# Shaping a nanobody against a molybdopterin synthase sulfur carrier

A site that mixes exposed hydrophobic side chains with charges of both signs poses a chemical problem: a binder must cover the greasy surface while making up for the water it strips from polar groups. The molybdopterin synthase sulfur carrier subunit from Acetobacter peroxydans presented such a site to a nanobody (VHH). All complexes described here were modelled, and every binding outcome was predicted from them rather than measured.

Target sequence: MTVTVLYFAALRERIGCESQMLDIPPEGLAVSDLLARLGAADAHTATALAEEPRLRVAVNHTLCAMHDLVRPGDEVAVFPPMTGG

Starting nanobody: DVQLQESGGGLVQAGGSLRLSCAASGSSSGFYMMGWWRQAPGKEREFVARITDGGSTRLADSVKGRFTISIDSAENTLALQMNRLKPEDTAVYYCFAMNDSFYWGQGTQVTVSS

Residues are numbered sequentially along each chain, without an antibody numbering scheme. On the target, the site comprised a strand surface bearing L6, F8, E75, A77 and F79, a loop around H61, a charged edge at R12 and E18, and a tail running through P80, P81 and M82. Each design was built from, and compared with, the best one so far, called the reference. The starting nanobody held that role first.

## The strand surface and its neighbouring loops

The first design combined G30S, R50Q and F102H, and was expected to be a far weaker binder. In the reference, the binder's R50 in CDR2 formed a salt bridge with target E75 and lay against H61. F102 in CDR3 covered target A58, H61, T62 and L63, while G30 in CDR1 only grazed M82. The variant could not be placed reliably. Losing a charge pair and a hydrophobic ring was a plausible cause, but the effects could not be separated.

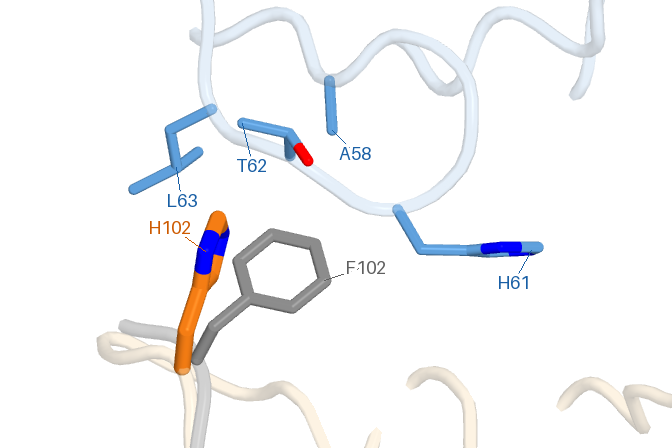
F102H is overlaid on the reference pose beside target A58, H61, T62 and L63, with the old side chain gray, the new one orange and target residues blue. In every panel, a dashed line is a polar contact in that particular model; the text counts only contacts that most of the models share.

For Y32V with M98Y, the predicted effect was strongly negative. The binder's Y32 in CDR1 had spanned target F8, A9, F79 and M82, and M98 in CDR3 had rested on F79. No dependable pose emerged. Valine probably lacked the reach of the tyrosine it replaced, and a rigid ring may have fitted poorly where flexible methionine had been.

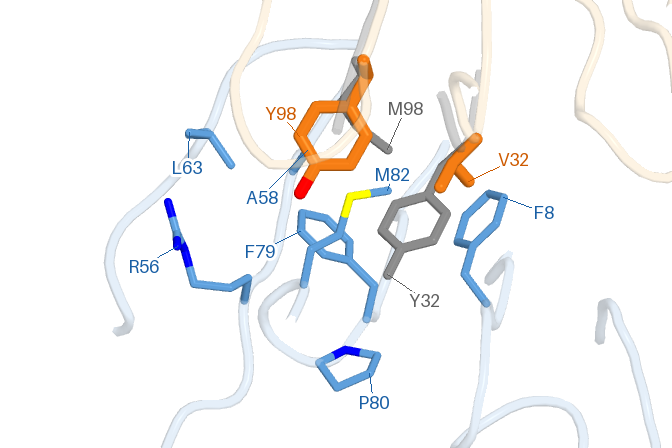
M98Y and Y32V are overlaid on the reference pose near target F8, A58, F79 and M82.

Together, R50N, R58K and M98W were predicted to be very harmful. Both CDR2 arginines had formed salt bridges with target E75. Asparagine carries no charge, and lysine offers a different hydrogen-bonding geometry, while tryptophan may have crowded target F79. With no trustworthy model of the complex, these remained inferences.

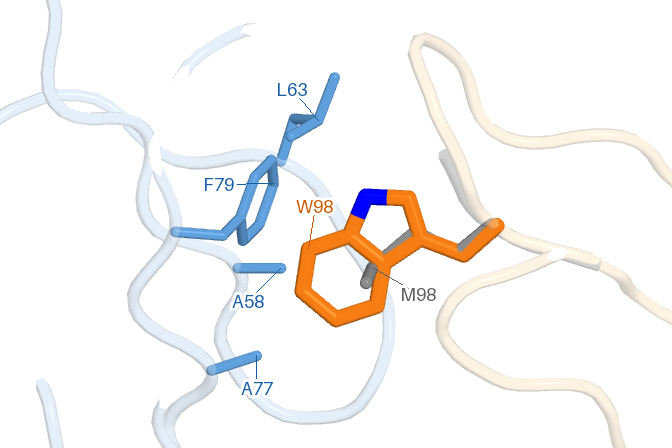
M98W is superimposed on the reference pose among target A58, L63, A77 and F79.

A design carrying G54S, R58S and D100P was expected to bind more weakly, and its placement was uncertain. The binder's G54 had scarcely met the target, but R58 had paired with E75. D100 in CDR3 had lain against target P81 and M82, hydrogen bonding to the M82 backbone and, through its own backbone, to R56. Proline restricts the backbone and lacks an amide hydrogen, so it may have upset this arrangement as serine gave up the salt bridge.

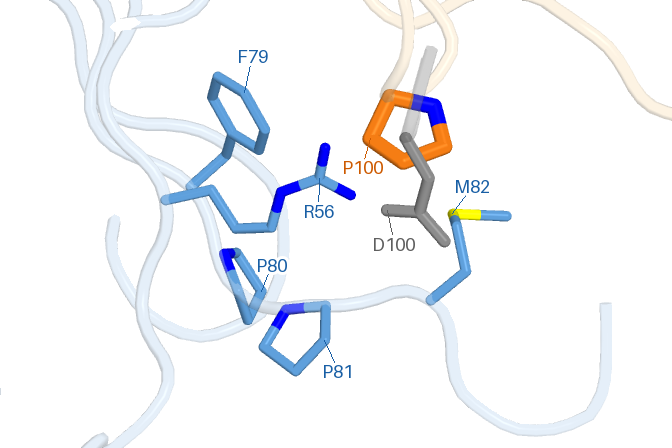
D100P is shown with target R56, F79, P80, P81 and M82.

The substitutions Y32R, N99D and F102E had a large negative predicted effect. They put charges where the binder's Y32 had covered target F8 and F79, N99 had touched M82, and F102 had met the H61 loop. No convincing pose was found, possibly because burying charges against largely nonpolar surface is costly. The starting nanobody remained the reference.

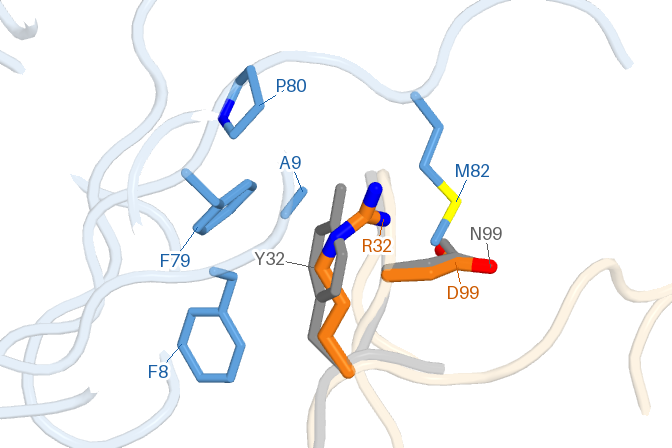
Y32R and N99D are laid onto the reference pose beside target F8, A9, F79, P80 and M82.

## The charged edge and the H61 loop

The combination of G54R, S56G and F96K was predicted to be helpful. Where glycine had hardly reached, the binder's new R54 in CDR2 lay along target R12 and E18 and formed a salt bridge with E13, although it came near the like charge of R12. In CDR3, K96 replaced phenylalanine's packing on target H61 with a hydrogen bond to that residue's backbone. Binder position 56 lost a faint contact with target E18, and T52 lost its hydrogen bond to the same glutamate. The gains apparently outweighed these losses, and all three substitutions entered the reference.

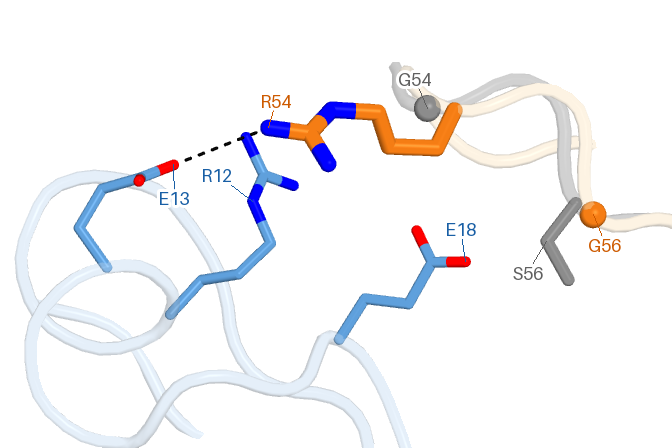
G54R and S56G are shown facing target R12, E13 and E18.

Pairing R54L with F102V gave a design expected to be a weaker binder. Leucine still lay against target R12 and E18 but could not pair with E13. Valine only brushed target H61, whereas phenylalanine had covered A58, H61 and L63. The binder's K96 and M98 gained packing in that area, seemingly too little to compensate.

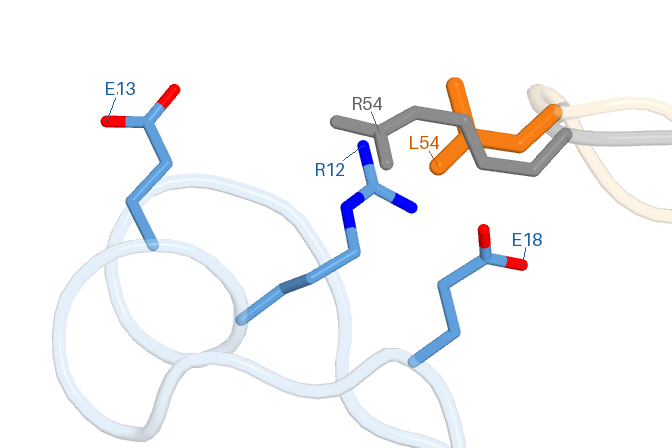
R54L appears beside target R12, E13 and E18.

## From the tail across to the charged edge

With G30D and N99Y, the predicted effect was positive, and both were carried forward. The binder's D30 stayed at the fringe of target M82, while Y99 rested on M82 as asparagine had. An aromatic ring is generally a good partner for methionine, which may have helped. Elsewhere, the binder's M33 gained contact with target L6, and M98 with F8 and A77, suggesting a closer fit on the strands. Neither substitution could be credited alone.

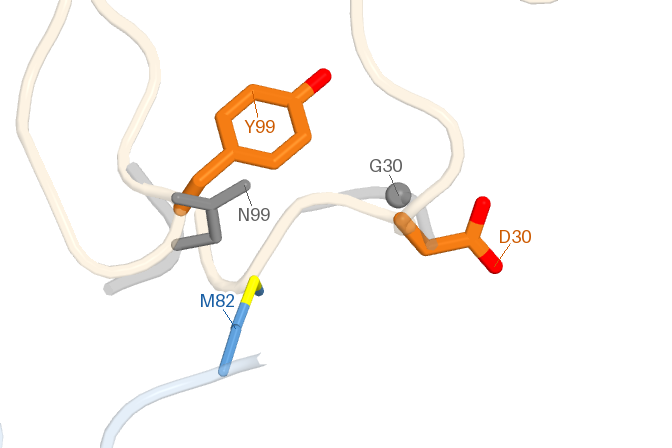
N99Y and G30D are shown around target M82.

T52L and R54L were jointly predicted to be harmful. The binder's L52 reached target L6 as well as F8, but M33 lost both of those contacts and M98 lost A77. L54 kept only target R12, giving up E18 and the E13 salt bridge. The larger residue at 52 may have displaced M33, a reminder that a new contact can come at a neighbour's expense.

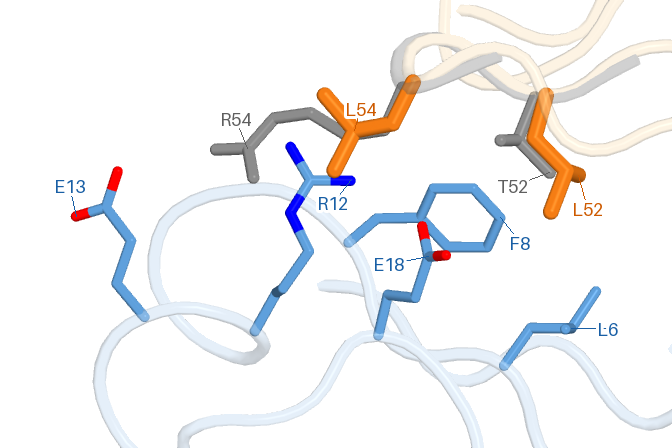
R54L and T52L are drawn with target L6, F8, R12, E13 and E18.

The design with M98F and D100E was expected to bind less strongly than the reference. The binder's F98 retained target F79 but lost F8 and A77. E100 still touched target M82, without aspartate's hydrogen bonds or its contact with P81. The disturbance spread: binder Y32 lost its packing on M82 and a hydrogen bond it had by then formed to the P80 backbone, and T52 left F8. Even chemically conservative substitutions appeared able to unsettle the fit.

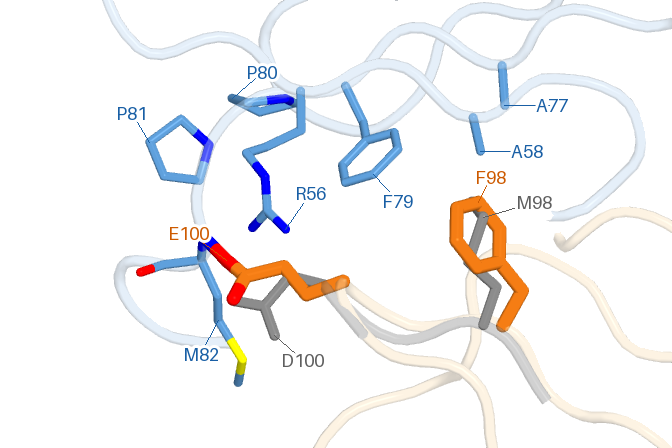
D100E and M98F are shown among target R56, A77, F79, P81 and M82.

Combining R54E with D100E had a negative predicted effect. The binder's E54 traded the salt bridge with target E13 for one with R12, but approached the like charge of E18. On this mixed edge, either charge met both a partner and a source of repulsion. E100 again lost target P81 and the hydrogen bonds to R56 and M82, making it a reasonable suspect, though it was never tested alone.

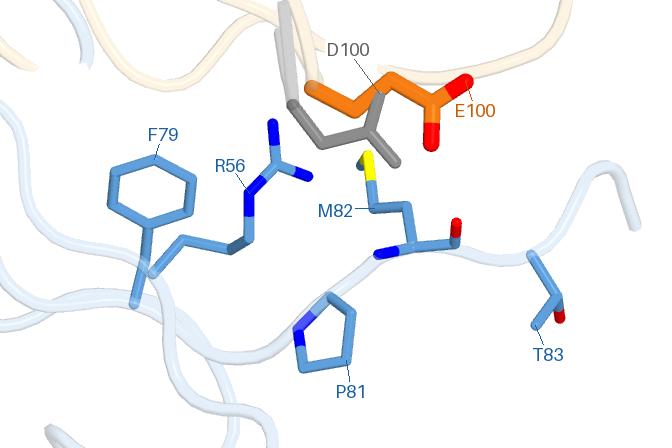
D100E appears with target R56, F79, P81, M82 and T83.

D30F with S101Y was predicted to be harmful. The binder's F30 made fuller contact with target M82, Y101 remained as marginal to R56 as serine had been, and D100 lost its packing on P81. These modest changes did not clearly explain the outcome.

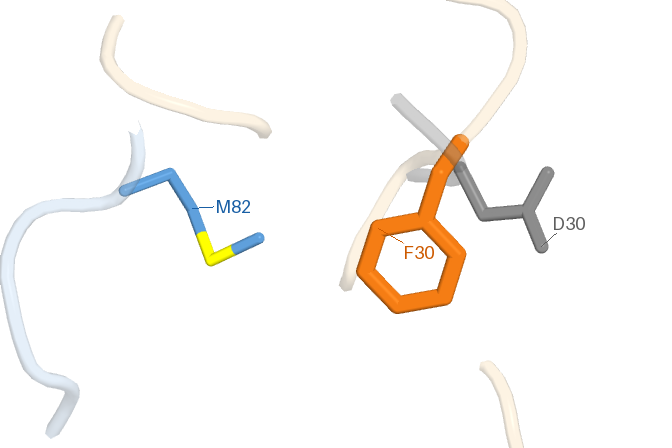
D30F is shown next to target M82.

Introducing R54Q and D100W produced a design expected to be a stronger binder. The binder's Q54 kept contact with target R12 and E18, shedding both the E13 salt bridge and the repulsion from R12. W100 preserved the backbone hydrogen bond to target R56 and spread over R56, F79, P80 and P81, although aspartate's contacts with M82 were gone. A broad indole ring suits proline rings, aromatic groups and the flat face of arginine, so this packing plausibly contributed. Both substitutions became part of the reference.

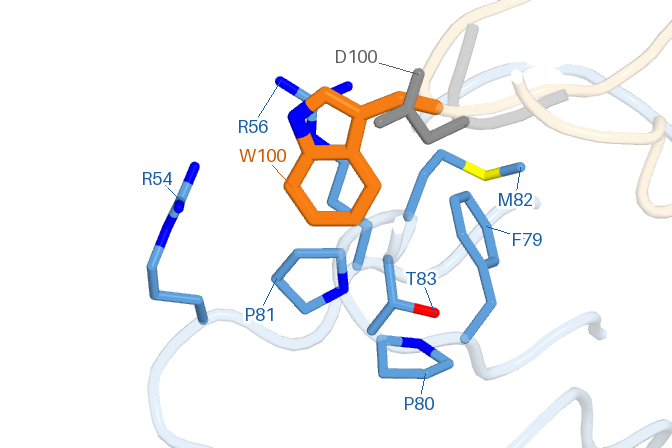
D100W is shown against the target's R54, R56, F79, P80, P81 and M82.

## Around E75 and H61

The predicted effect of R50I with S101A was strongly negative. The binder's S101 had only skimmed target R56 and L63, whereas R50 had paired with E75 and leaned on H61. The variant had no reliable pose. Loss of the arginine seemed the likelier cause, since isoleucine offers a carboxylate neither charge nor hydrogen bonds.

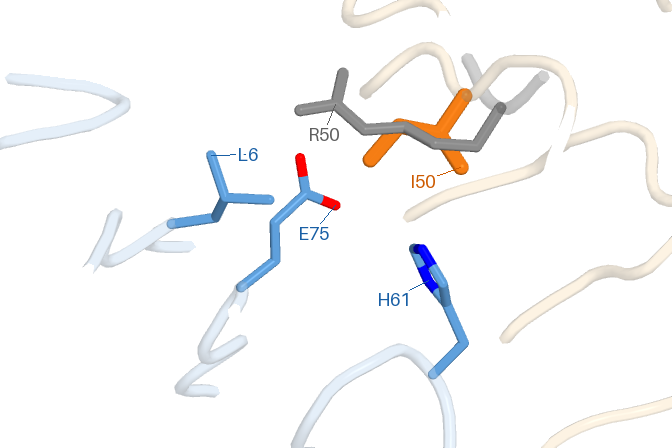
R50I is drawn beside target L6, H61 and E75.

A design bearing R50P and T52S was expected to be a much weaker binder, and could not be positioned with confidence. Proline removed the same charge from beside target E75 and may also have distorted the binder's backbone. In the reference, the binder's T52 touched target F8 and had regained its hydrogen bond to E18. Serine kept the hydroxyl but lacked the methyl group that probably helped against F8.

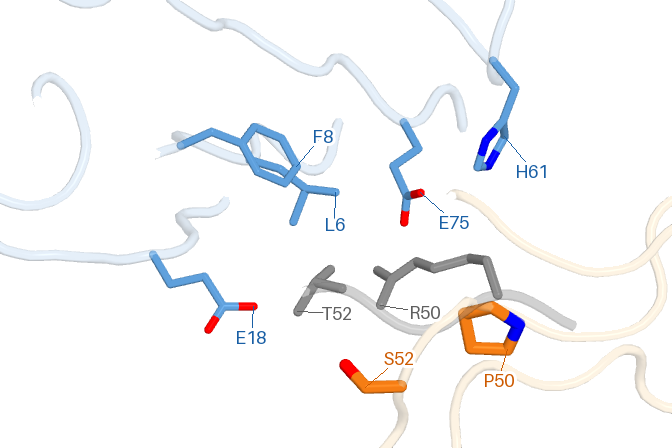
R50P and T52S are overlaid on the reference pose near target L6, F8, E18, H61 and E75.

## Along F79 and the tail

Q54E, Y99D and W100E together were predicted to be very harmful. The binder's E54 gained a salt bridge with target R12 but again sat near E18. D99 left target M82 and barely reached F79, while E100 touched M82 in place of all of tryptophan's contacts. Binder Y32 also lost M82 and its hydrogen bond to P80, and M98 lost A77. Adjacent carboxylates seemed a poor replacement for rings on this nonpolar stretch.

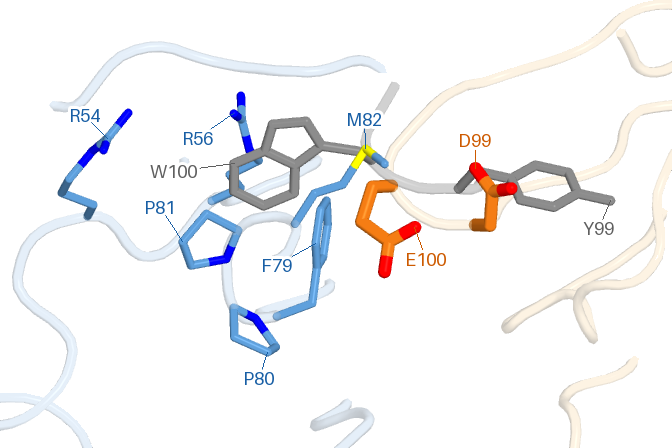
W100E and Y99D are shown with target R56, F79, P80, P81 and M82.

Y32L with S101F had a large negative predicted effect. The binder's Y32 had contacted target F8, A9, F79, P80 and M82 and hydrogen bonded to the P80 backbone, while S101 was peripheral. No credible pose remained. Leucine, though hydrophobic, could supply neither the flat ring nor the hydroxyl, but crowding by F101 could not be excluded.

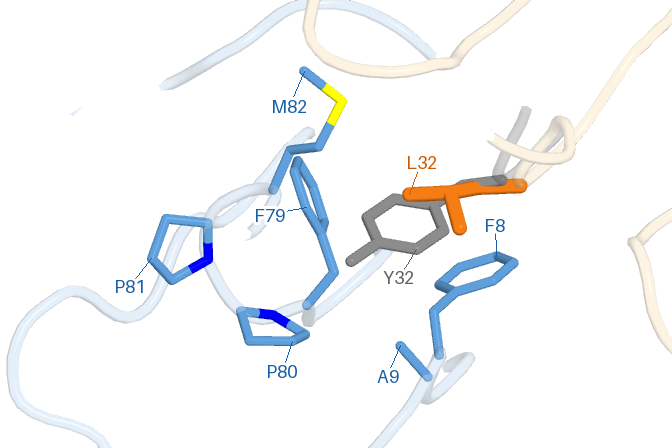
Y32L appears among target F8, A9, F79, P80, P81 and M82.

With S29F, Y99N and W100D, the nanobody was expected to bind far more weakly. Serine at binder position 29 had touched target M82, but phenylalanine found no lasting contact. Positions 99 and 100 returned to their starting residues and contacts, while binder M33 lost target L6 and M98 lost F8 and A77. Aspartate's restored hydrogen bond apparently did not offset the lost packing, although S29F may have shared responsibility.

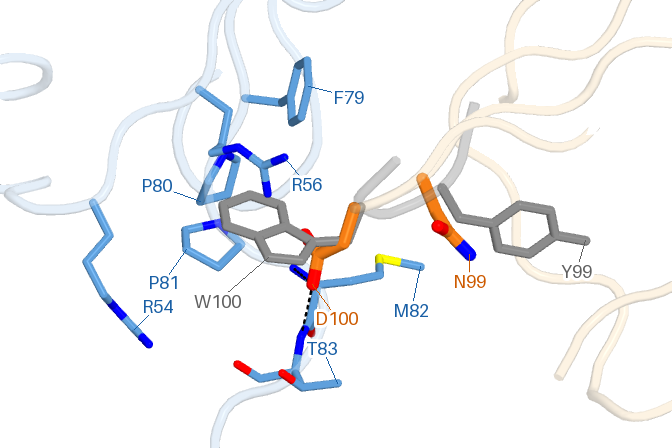
W100D and Y99N are drawn with target R56, F79, P80, P81 and M82.

## The whole interface

The best design overall was the reference established by R54Q and D100W. It differed from the start by G30D, G54Q, S56G, F96K, N99Y and D100W. Its interface was modelled with confidence, and it was expected to be a far stronger binder than the starting nanobody.

Final nanobody: DVQLQESGGGLVQAGGSLRLSCAASGSSSDFYMMGWWRQAPGKEREFVARITDQGGTRLADSVKGRFTISIDSAENTLALQMNRLKPEDTAVYYCKAMYWSFYWGQGTQVTVSS

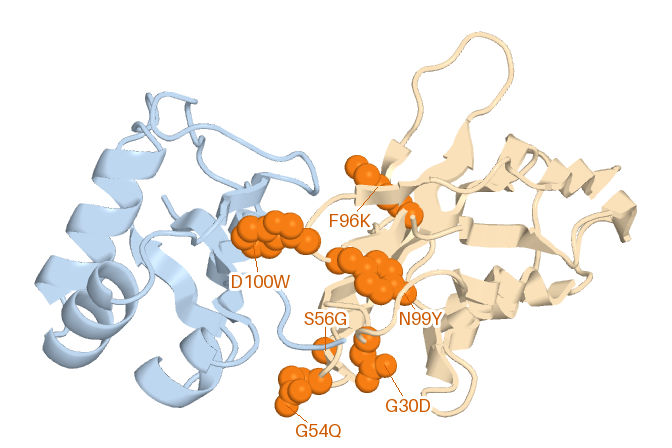
The final complex is shown with the target pale blue, the binder pale orange and the side chains that differ from the start as orange spheres.

Because substitutions always came in groups, the preferences at single positions were inferences. The predictions favored broad hydrophobic coverage of the target's strands and tail: tyrosine at binder position 32 for packing and a hydrogen bond to P80, flexible methionines at 33 and 98 near F8, tyrosine at 99 against M82, and tryptophan at 100 across R56, F79 and the prolines. At the target's H61 loop, they favored the binder's F102 ring and accommodated K96 as a hydrogen-bond donor.

Charge was favored where it had a clear partner, with binder R50 and R58 facing target E75, and the unvaried D53 facing R12. At binder position 54, beside target charges of both signs, arginine and then neutral glutamine appeared in improved designs, whereas leucine and glutamate did not. The predictions argued against removing the arginines at 50 and 58, giving up the rings at 32 and 102, putting an aromatic residue at 98, or placing acids at 99 and 100 in preference to aromatic side chains.